Editing a minibinder against a CENP-V/GFA domain-containing protein

The target is a bacterial CENP-V/GFA domain-containing protein.

Target sequence: MTVRHEGGCVCGAVRFLVLGDPERVTMCHCTWCQRRTGSAFGTEAVYPKDRVTVSGEALRVYRHRSDLSGRWLDQHFCGTCGTNLGLTLEVAPEVRSLPAGAFDDPAFLKASGIPFRHIFLSSSRGWADVPDGMEAHEMHFRPGG

Starting binder sequence: QLSREEFAELAREMEAEFRRLLAEVDRRGGDDPEAARERRQIALDMWEMYMFFADRHDDDRRRRQ

The two are predicted to dock like this:
Amino acid sequence: MTVRHEGGCVCGAVRFLVLGDPERVTMCHCTWCQRRTGSAFGTEAVYPKDRVTVSGEALRVYRHRSDLSGRWLDQHFCGTCGTNLGLTLEVAPEVRSLPAGAFDDPAFLKASGIPFRHIFLSSSRGWADVPDGMEAHEMHFRPGG
Amino acid sequence: QLSREEFAELAREMEAEFRRLLAEVDRRGGDDPEAARERRQIALDMWEMYMFFADRHDDDRRRRQ
């Protein structure tokens, strides 16, 4: 039984359809996510690519190459209205994200029972609070040490 | 507070650790369902860590040049 969820950009030129629940919902507070979204954190619903269909000729991609890791990260967006439409990354090419706020009805993301986490809170700039009771990590829940 | 160079070294160390973890999982063989699930979770962890290393955290291209 596969439930469908839809969303898209502000102007309607780019739409997406996903099948089922994401693998994770990640609220990432790193400074790159803050800057690319214009928000306190990016909110990424991460899906296997084969569960995502994106349509619309306005879809554009900006490839960011990290000065730190040397890896590229692709920012997908609507070329007409600028709406963020998620990420694909070099290091895990079989998945992509969609921003939670681009879903027509995002409530299912919280209700799904999947991992729903705030990460990299050490990069938070102090103007937005994380509600009590949320799973939240200063760095990642898989630390390097 | 880590310097730019310390962040870059941390990124290299984390990448090496993820590569070791994936190699260990791959040694169990490709048709093991538990290995496939573990491989996916490591890939998702990498995906999240590489967002952290996507750019400089203090944006020093403007403030420190």

All structures here are computed, and every verdict on binding is a prediction drawn from the modelled interface, not a measurement.

1. Q: What does E48→Y + F52→I + R56→T do to the starting binder, our first incumbent? A: It brings a large predicted loss. Binder E48 had formed a salt bridge with target R24 and hydrogen bonds with target T26 and H140, while binder F52 lay against target F120 and M139. The edited binder cannot be placed reliably, so its contacts are unknown and no single edit can be blamed.

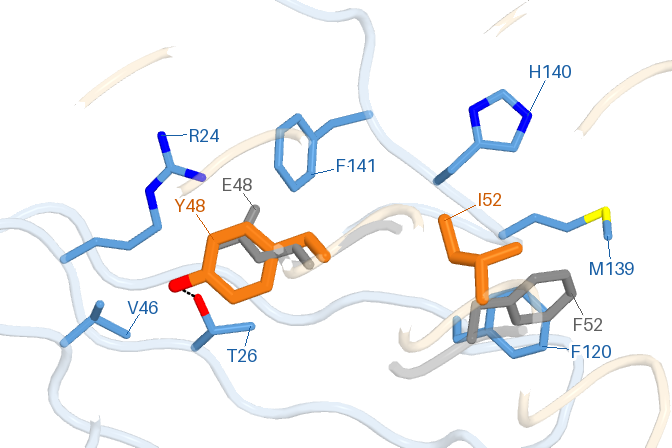
E48→Y and F52→I near target R24, T26, F120 and H140, with old side chains gray, new ones orange and target residues blue. Dashes in these pictures mark polar contacts in a single prediction; the text goes by what most predictions agree on, which may be fewer bonds.

2. Q: How does L44→I + W47→L + F52→W, all in the binder's second helix, fare? A: Predicted binding is about the same, and the incumbent stays. Binder I44 trades target V95 for V46. The smaller L47 keeps target V46, L89 and V95 and adds R96, but gives up others, including L87 and A92. Binder W52 retains the phenylalanine's partners and also reaches target C30. Gains and losses may cancel.

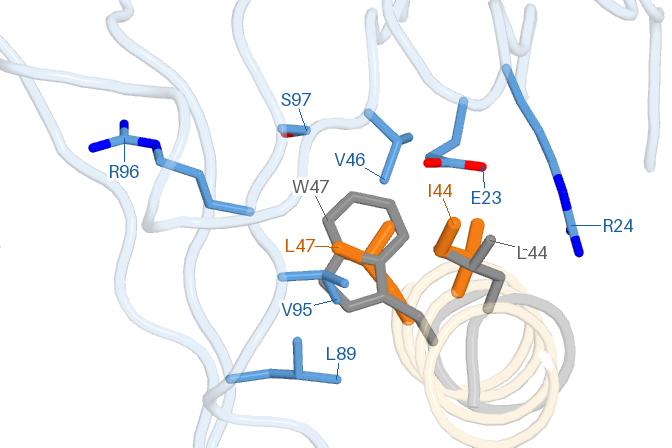
W47→L and L44→I beside target E23, R24, V46, L89 and V95.

3. Q: What follows from L44→I + M46→L + M51→I? A: The design is predicted to bind better and becomes the incumbent. Binder I44 adds target V46 while keeping E23, R24 and V95. Binder I51 stays on target W32 and exchanges C28, C33 and L87 for L89, while binder position 46 only grazes target V91, before and after. Branched side chains may fit these largely nonpolar patches more snugly, but the credit belongs to the edits together.

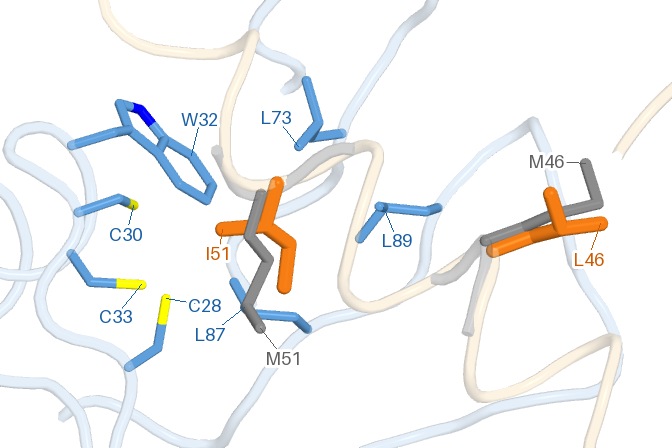
M51→I and M46→L, shown with target C28, W32, C33, L87 and L89.

4. Q: What is the effect of R40→Q + L46→A + A54→V? A: The modelled interface deteriorates. Neutral Q40 loses the arginine's salt bridge to target E23, and A46 remains marginal. In the loop after the second helix, binder V54 still meets target W32 and L73, but its backbone no longer hydrogen-bonds to target H64. The lost polar contacts may matter, although the whole binder also shifts.

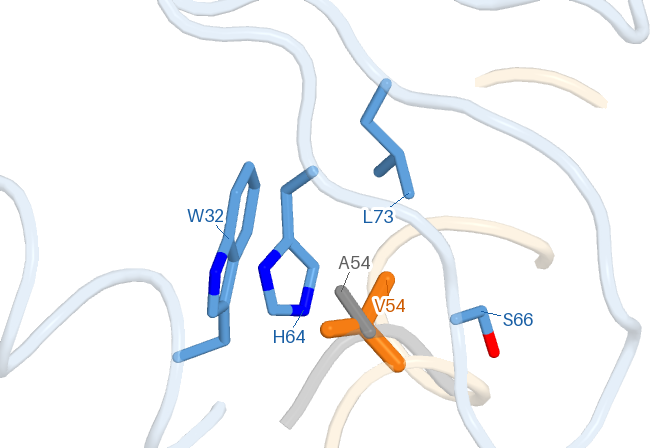
A54→V among target W32, H64, S66 and L73.

5. Q: How does Q41→W + M49→H + F52→I compare with the incumbent? A: It is predicted to bind far worse. Binder W41 keeps a hydrogen bond to target E23 but lacks those the glutamine made to target R24. Binder H49 hardly reaches target H140, where methionine had rested, and I52 leaves target M139 for I119 and H140 while keeping F120. Poorer hydrogen bonding around target R24 is one plausible contributor.

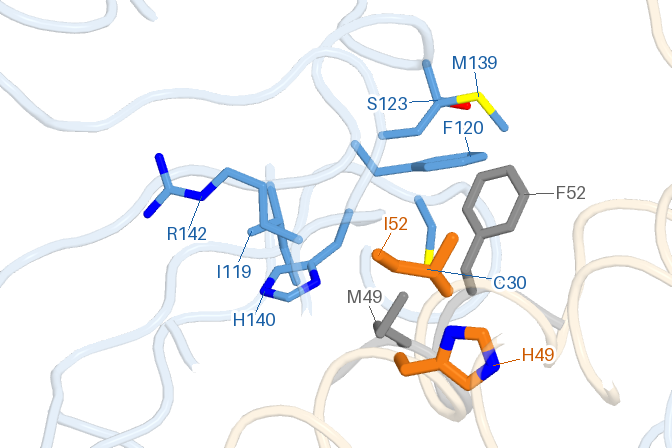
F52→I and M49→H near target I119, F120, M139 and H140.

6. Q: What happens with Q1→R + Q41→V + E48→Y? A: The combination is predicted to be severely damaging. In the incumbent, Q1 touches target E138, and both Q41 and E48 make polar contacts with target R24. No dependable bound arrangement emerges after the edits. Valine's side chain cannot hydrogen-bond and tyrosine lacks glutamate's charge, so that arginine probably loses useful partners.

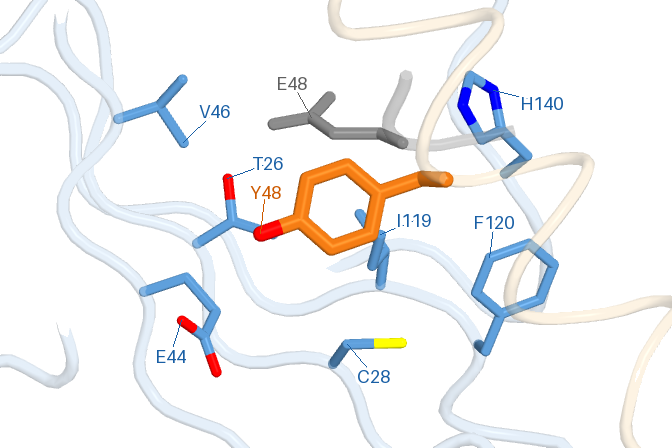
E48→Y amid target T26, C28, V46, I119 and H140.

7. Q: What does D45→W do on its own? A: It gives a predicted loss. Binder D45, in the second helix, forms salt bridges with target R24 and R142. Tryptophan instead lies against target H140, F141 and P143, hydrogen-bonding to H140 and the F141 backbone. These new contacts apparently do not make up for removing a negative charge between the arginines.

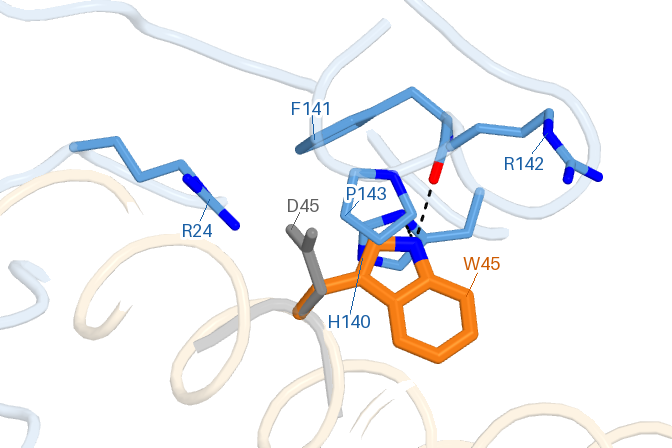
D45→W beside target R24, H140, F141, R142 and P143.

8. Q: How does the binder respond to E48→R? A: It is predicted to bind far worse, and no trustworthy placement is found. The edit puts a positive side chain where glutamate had paired with target R24 and hydrogen-bonded to target T26 and H140. Charge repulsion and the extra length are likely causes.

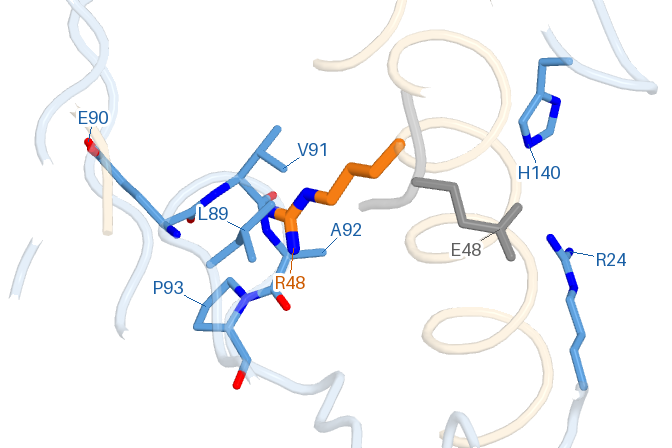
E48→R laid onto the earlier design's pose, with target R24, L89, V91 and H140.

9. Q: What comes of Y50→M? A: The modelled interface improves, and this design becomes the incumbent. Binder Y50 had touched target S69, R71 and V91, whereas methionine touches only V91. Elsewhere, binder A11 gains target S69, F18 gains target R142 and L46 settles against target V91, although F7 leaves target F120, M139 and H140. A slimmer, flexible side chain may let the helices seat better, even with less contact of its own.

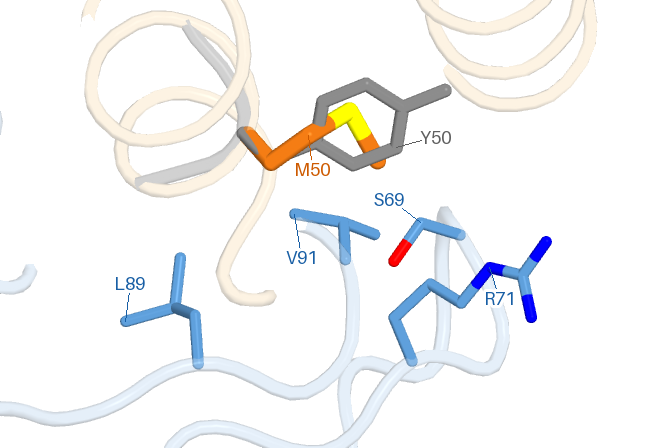
Y50→M next to target S69, R71, L89 and V91.

10. Q: What changes with F53→Y, at the end of the second helix? A: The edit is predicted to be tolerated, with no clear gain, and is not kept. Either residue hydrogen-bonds to target S66 through its own backbone, which may explain why an added ring hydroxyl matters little.

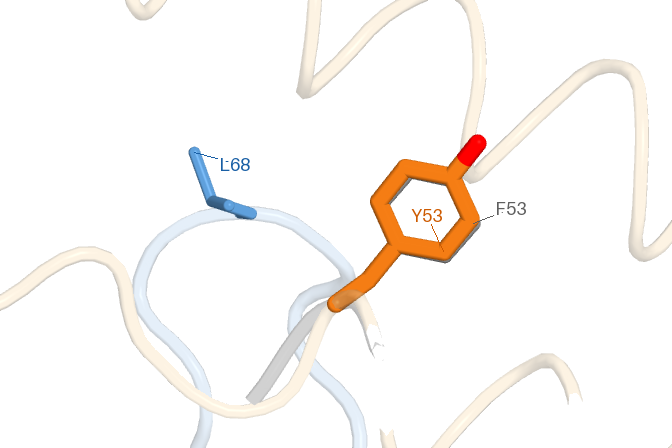
F53→Y beside target L68.

11. Q: Where does R39→W + F52→R + D55→R lead? A: To a large predicted loss. The incumbent's R39 forms a salt bridge with target E94, its F52 rests on target F120 and M139, and its D55 hydrogen-bonds to target H64. The new complex is too uncertain to read contacts from. Putting a charge against the nonpolar patch could be costly, as could losing either polar pairing.

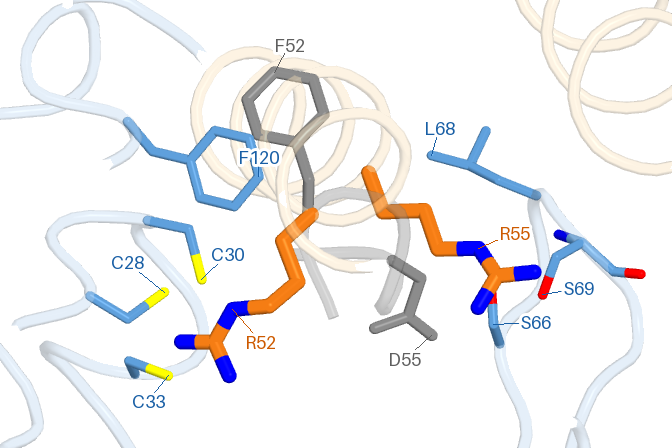
F52→R and D55→R superimposed on the earlier design's pose, with target C30, S66, L68 and F120.

12. Q: What does E48→Y do alone in the present incumbent? A: It is predicted to be damaging. Tyrosine fits against target T26, C28, V46, I119 and F120, but the salt bridge to target R24 and the hydrogen bonds to T26 and H140 vanish. With the edit isolated, the result suggests that broader packing cannot replace glutamate's polar network.

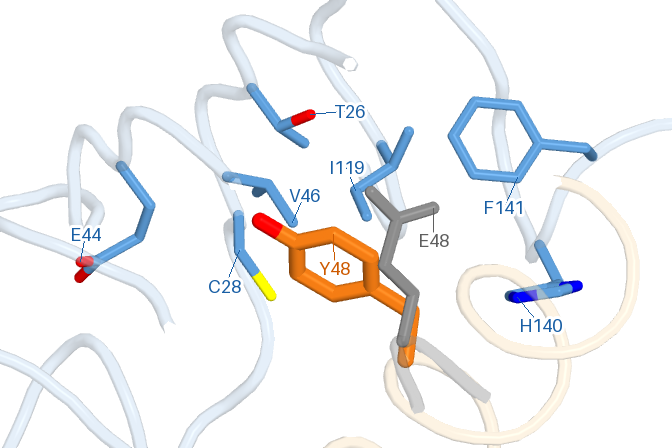
E48→Y with target T26, C28, V46, I119 and H140.

13. Q: How does S3→T + A43→I + W47→M turn out? A: Predicted binding is essentially unchanged, so the incumbent stands. Binder I43 rests on target A92 and E94, which alanine only brushed. Binder M47 keeps target L89 and A92 and adds R96, but drops L87, V95 and S97. Binder position 3 has no lasting contact in either form.

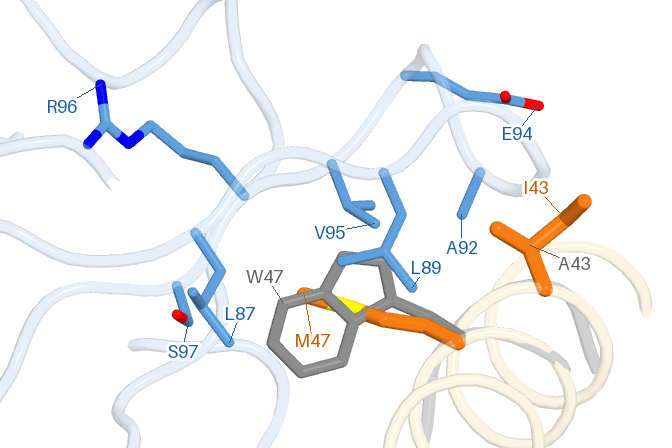
W47→M and A43→I near target L89, A92, E94, V95 and R96.

14. Q: What results from E48→S + M50→V + R63→Q? A: The modelled interface deteriorates sharply. Binder S48 loses the bonds to target R24, T26 and H140, probably being too short as well as uncharged. Binder V50 touches target R71, L89 and V91, and position 63, in the third helix, has no steady partner either way. The loss fits the other edits at binder position 48, though valine may contribute.

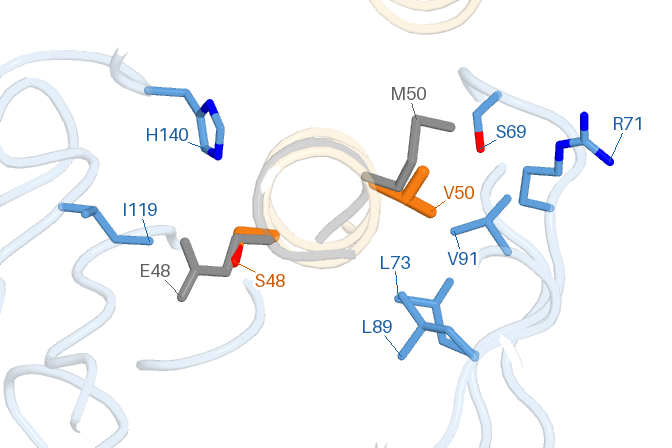
E48→S and M50→V with target R71, L89, V91, I119 and H140.

15. Q: What about E17→Q + D55→N + R56→W? A: There is neither a clear predicted gain nor a loss, and the edits are not kept. Binder N55 exchanges a hydrogen bond to target H64 for contact with target W32, and the backbone of binder W56 bonds to target D67. Binder position 17 had scarcely any contact to lose. The loop seems able to trade one modest contact for another.

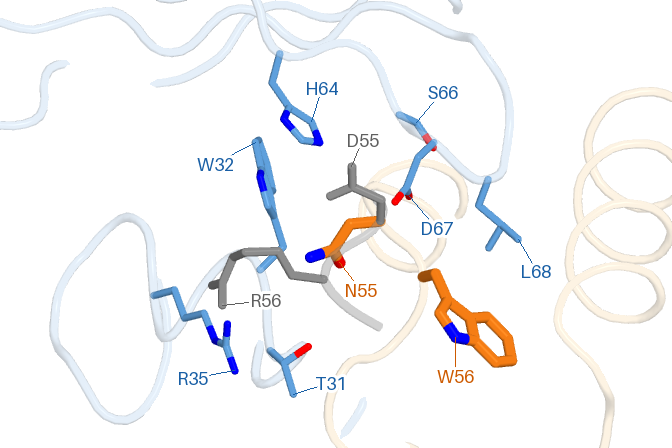
D55→N and R56→W near target T31, W32, H64 and D67.

16. Q: How does A43→W + D55→Y + R56→Q fare? A: It is predicted to bind far worse. Yet binder W43 spreads over target V91 through E94, Y55 lies against target W32, H64, S66 and L73, and Q56 hydrogen-bonds to target T31 and S123. These richer contacts do not explain the result. Losses elsewhere, including binder A11 on target S69 and binder E48's packing against target R24, hint at a disturbed fit.

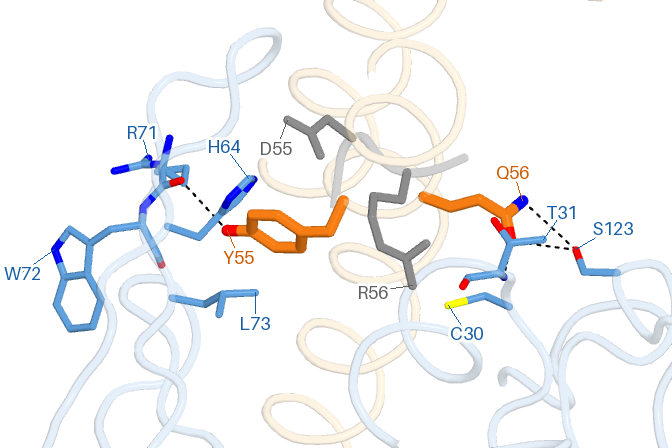
D55→Y and R56→Q among target T31, H64, R71, W72, L73 and S123.

17. Q: What does W47→M do by itself? A: It is predicted to be tolerated, without displacing the incumbent. Methionine keeps target L89 and adds R96 while losing L87, A92, V95 and S97, and binder I51 picks up target L87. This site appears to accept a smaller hydrophobic side chain, perhaps because a neighbour can take over part of the packing.

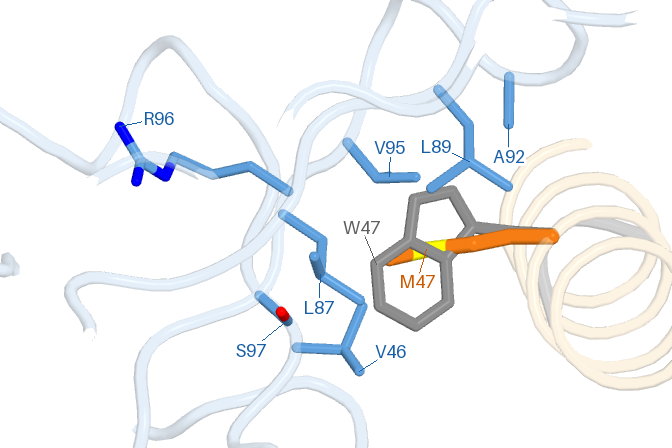
W47→M beside target L87, L89, A92, V95, R96 and S97.

18. Q: What is the outcome of A43→L + M50→Y + R56→D? A: A predicted loss. Binder L43 and D56 make little or no contact. The restored Y50 regains target S69 and R71, while binder A11 loses target S69, mirroring design 9. Tyrosine is therefore a likely contributor, although binder R62 also comes close to the like-charged target R35.

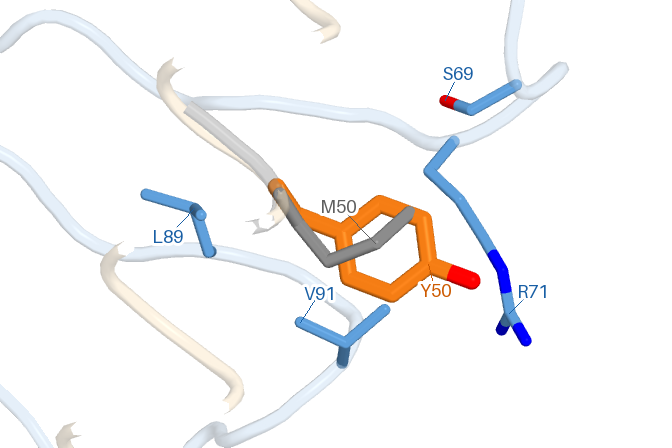
M50→Y next to target S69, R71, L89 and V91.

19. Q: How does R19→G + I44→L + E48→F compare with the incumbent? A: It is predicted to bind worse. Glycine removes binder R19's hydrogen bond to the target V91 backbone, along with its closeness to the like-charged target R71. Binder L44 loses target V46. Binder F48 lies against target T26, C28, E44, V46 and I119 but makes none of glutamate's polar bonds, a likely cost given design 12.

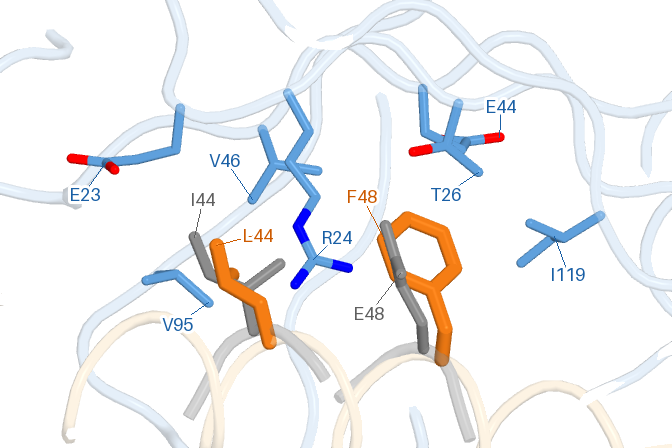
E48→F and I44→L with target E23, R24, T26, V46 and I119.

The best design overall is design 9, which carries L44→I + M46→L + M51→I from design 3 together with Y50→M. It is predicted to bind far better than the starting binder, and its interface is modelled with confidence.

Final binder sequence: QLSREEFAELAREMEAEFRRLLAEVDRRGGDDPEAARERRQIAIDLWEMMIFFADRHDDDRRRRQ

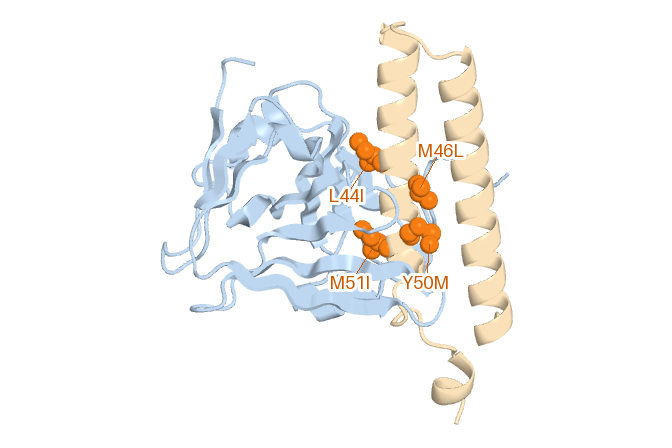
The whole final complex, with the target pale blue, the binder pale orange and side chains that differ from the start as orange spheres.

The predictions favor a binder whose second helix presents an acidic centre flanked by hydrophobic side chains. Glutamate at binder position 48 pairs with target R24, T26 and H140, and aspartate at 45 bridges target R24 and R142. Single edits support keeping both. Binder R39, R40 and Q41 add polar contacts with target E94, E23 and R24, though their individual worth is untested.

Around this centre, the predictions favor methionine over tyrosine at binder position 50, beside target V91, and, as a group, isoleucine at 44 and 51 with leucine at 46. Binder position 47 accepts tryptophan or methionine against target L89. An aromatic ring at binder position 52 appears to suit target F120 and M139, but that evidence comes only from combined edits.

The changes to avoid, by these predictions, are removing or reversing the central negative charges and trading salt bridges for aromatic bulk. Larger side chains can touch more of this target and still leave the modelled interface worse.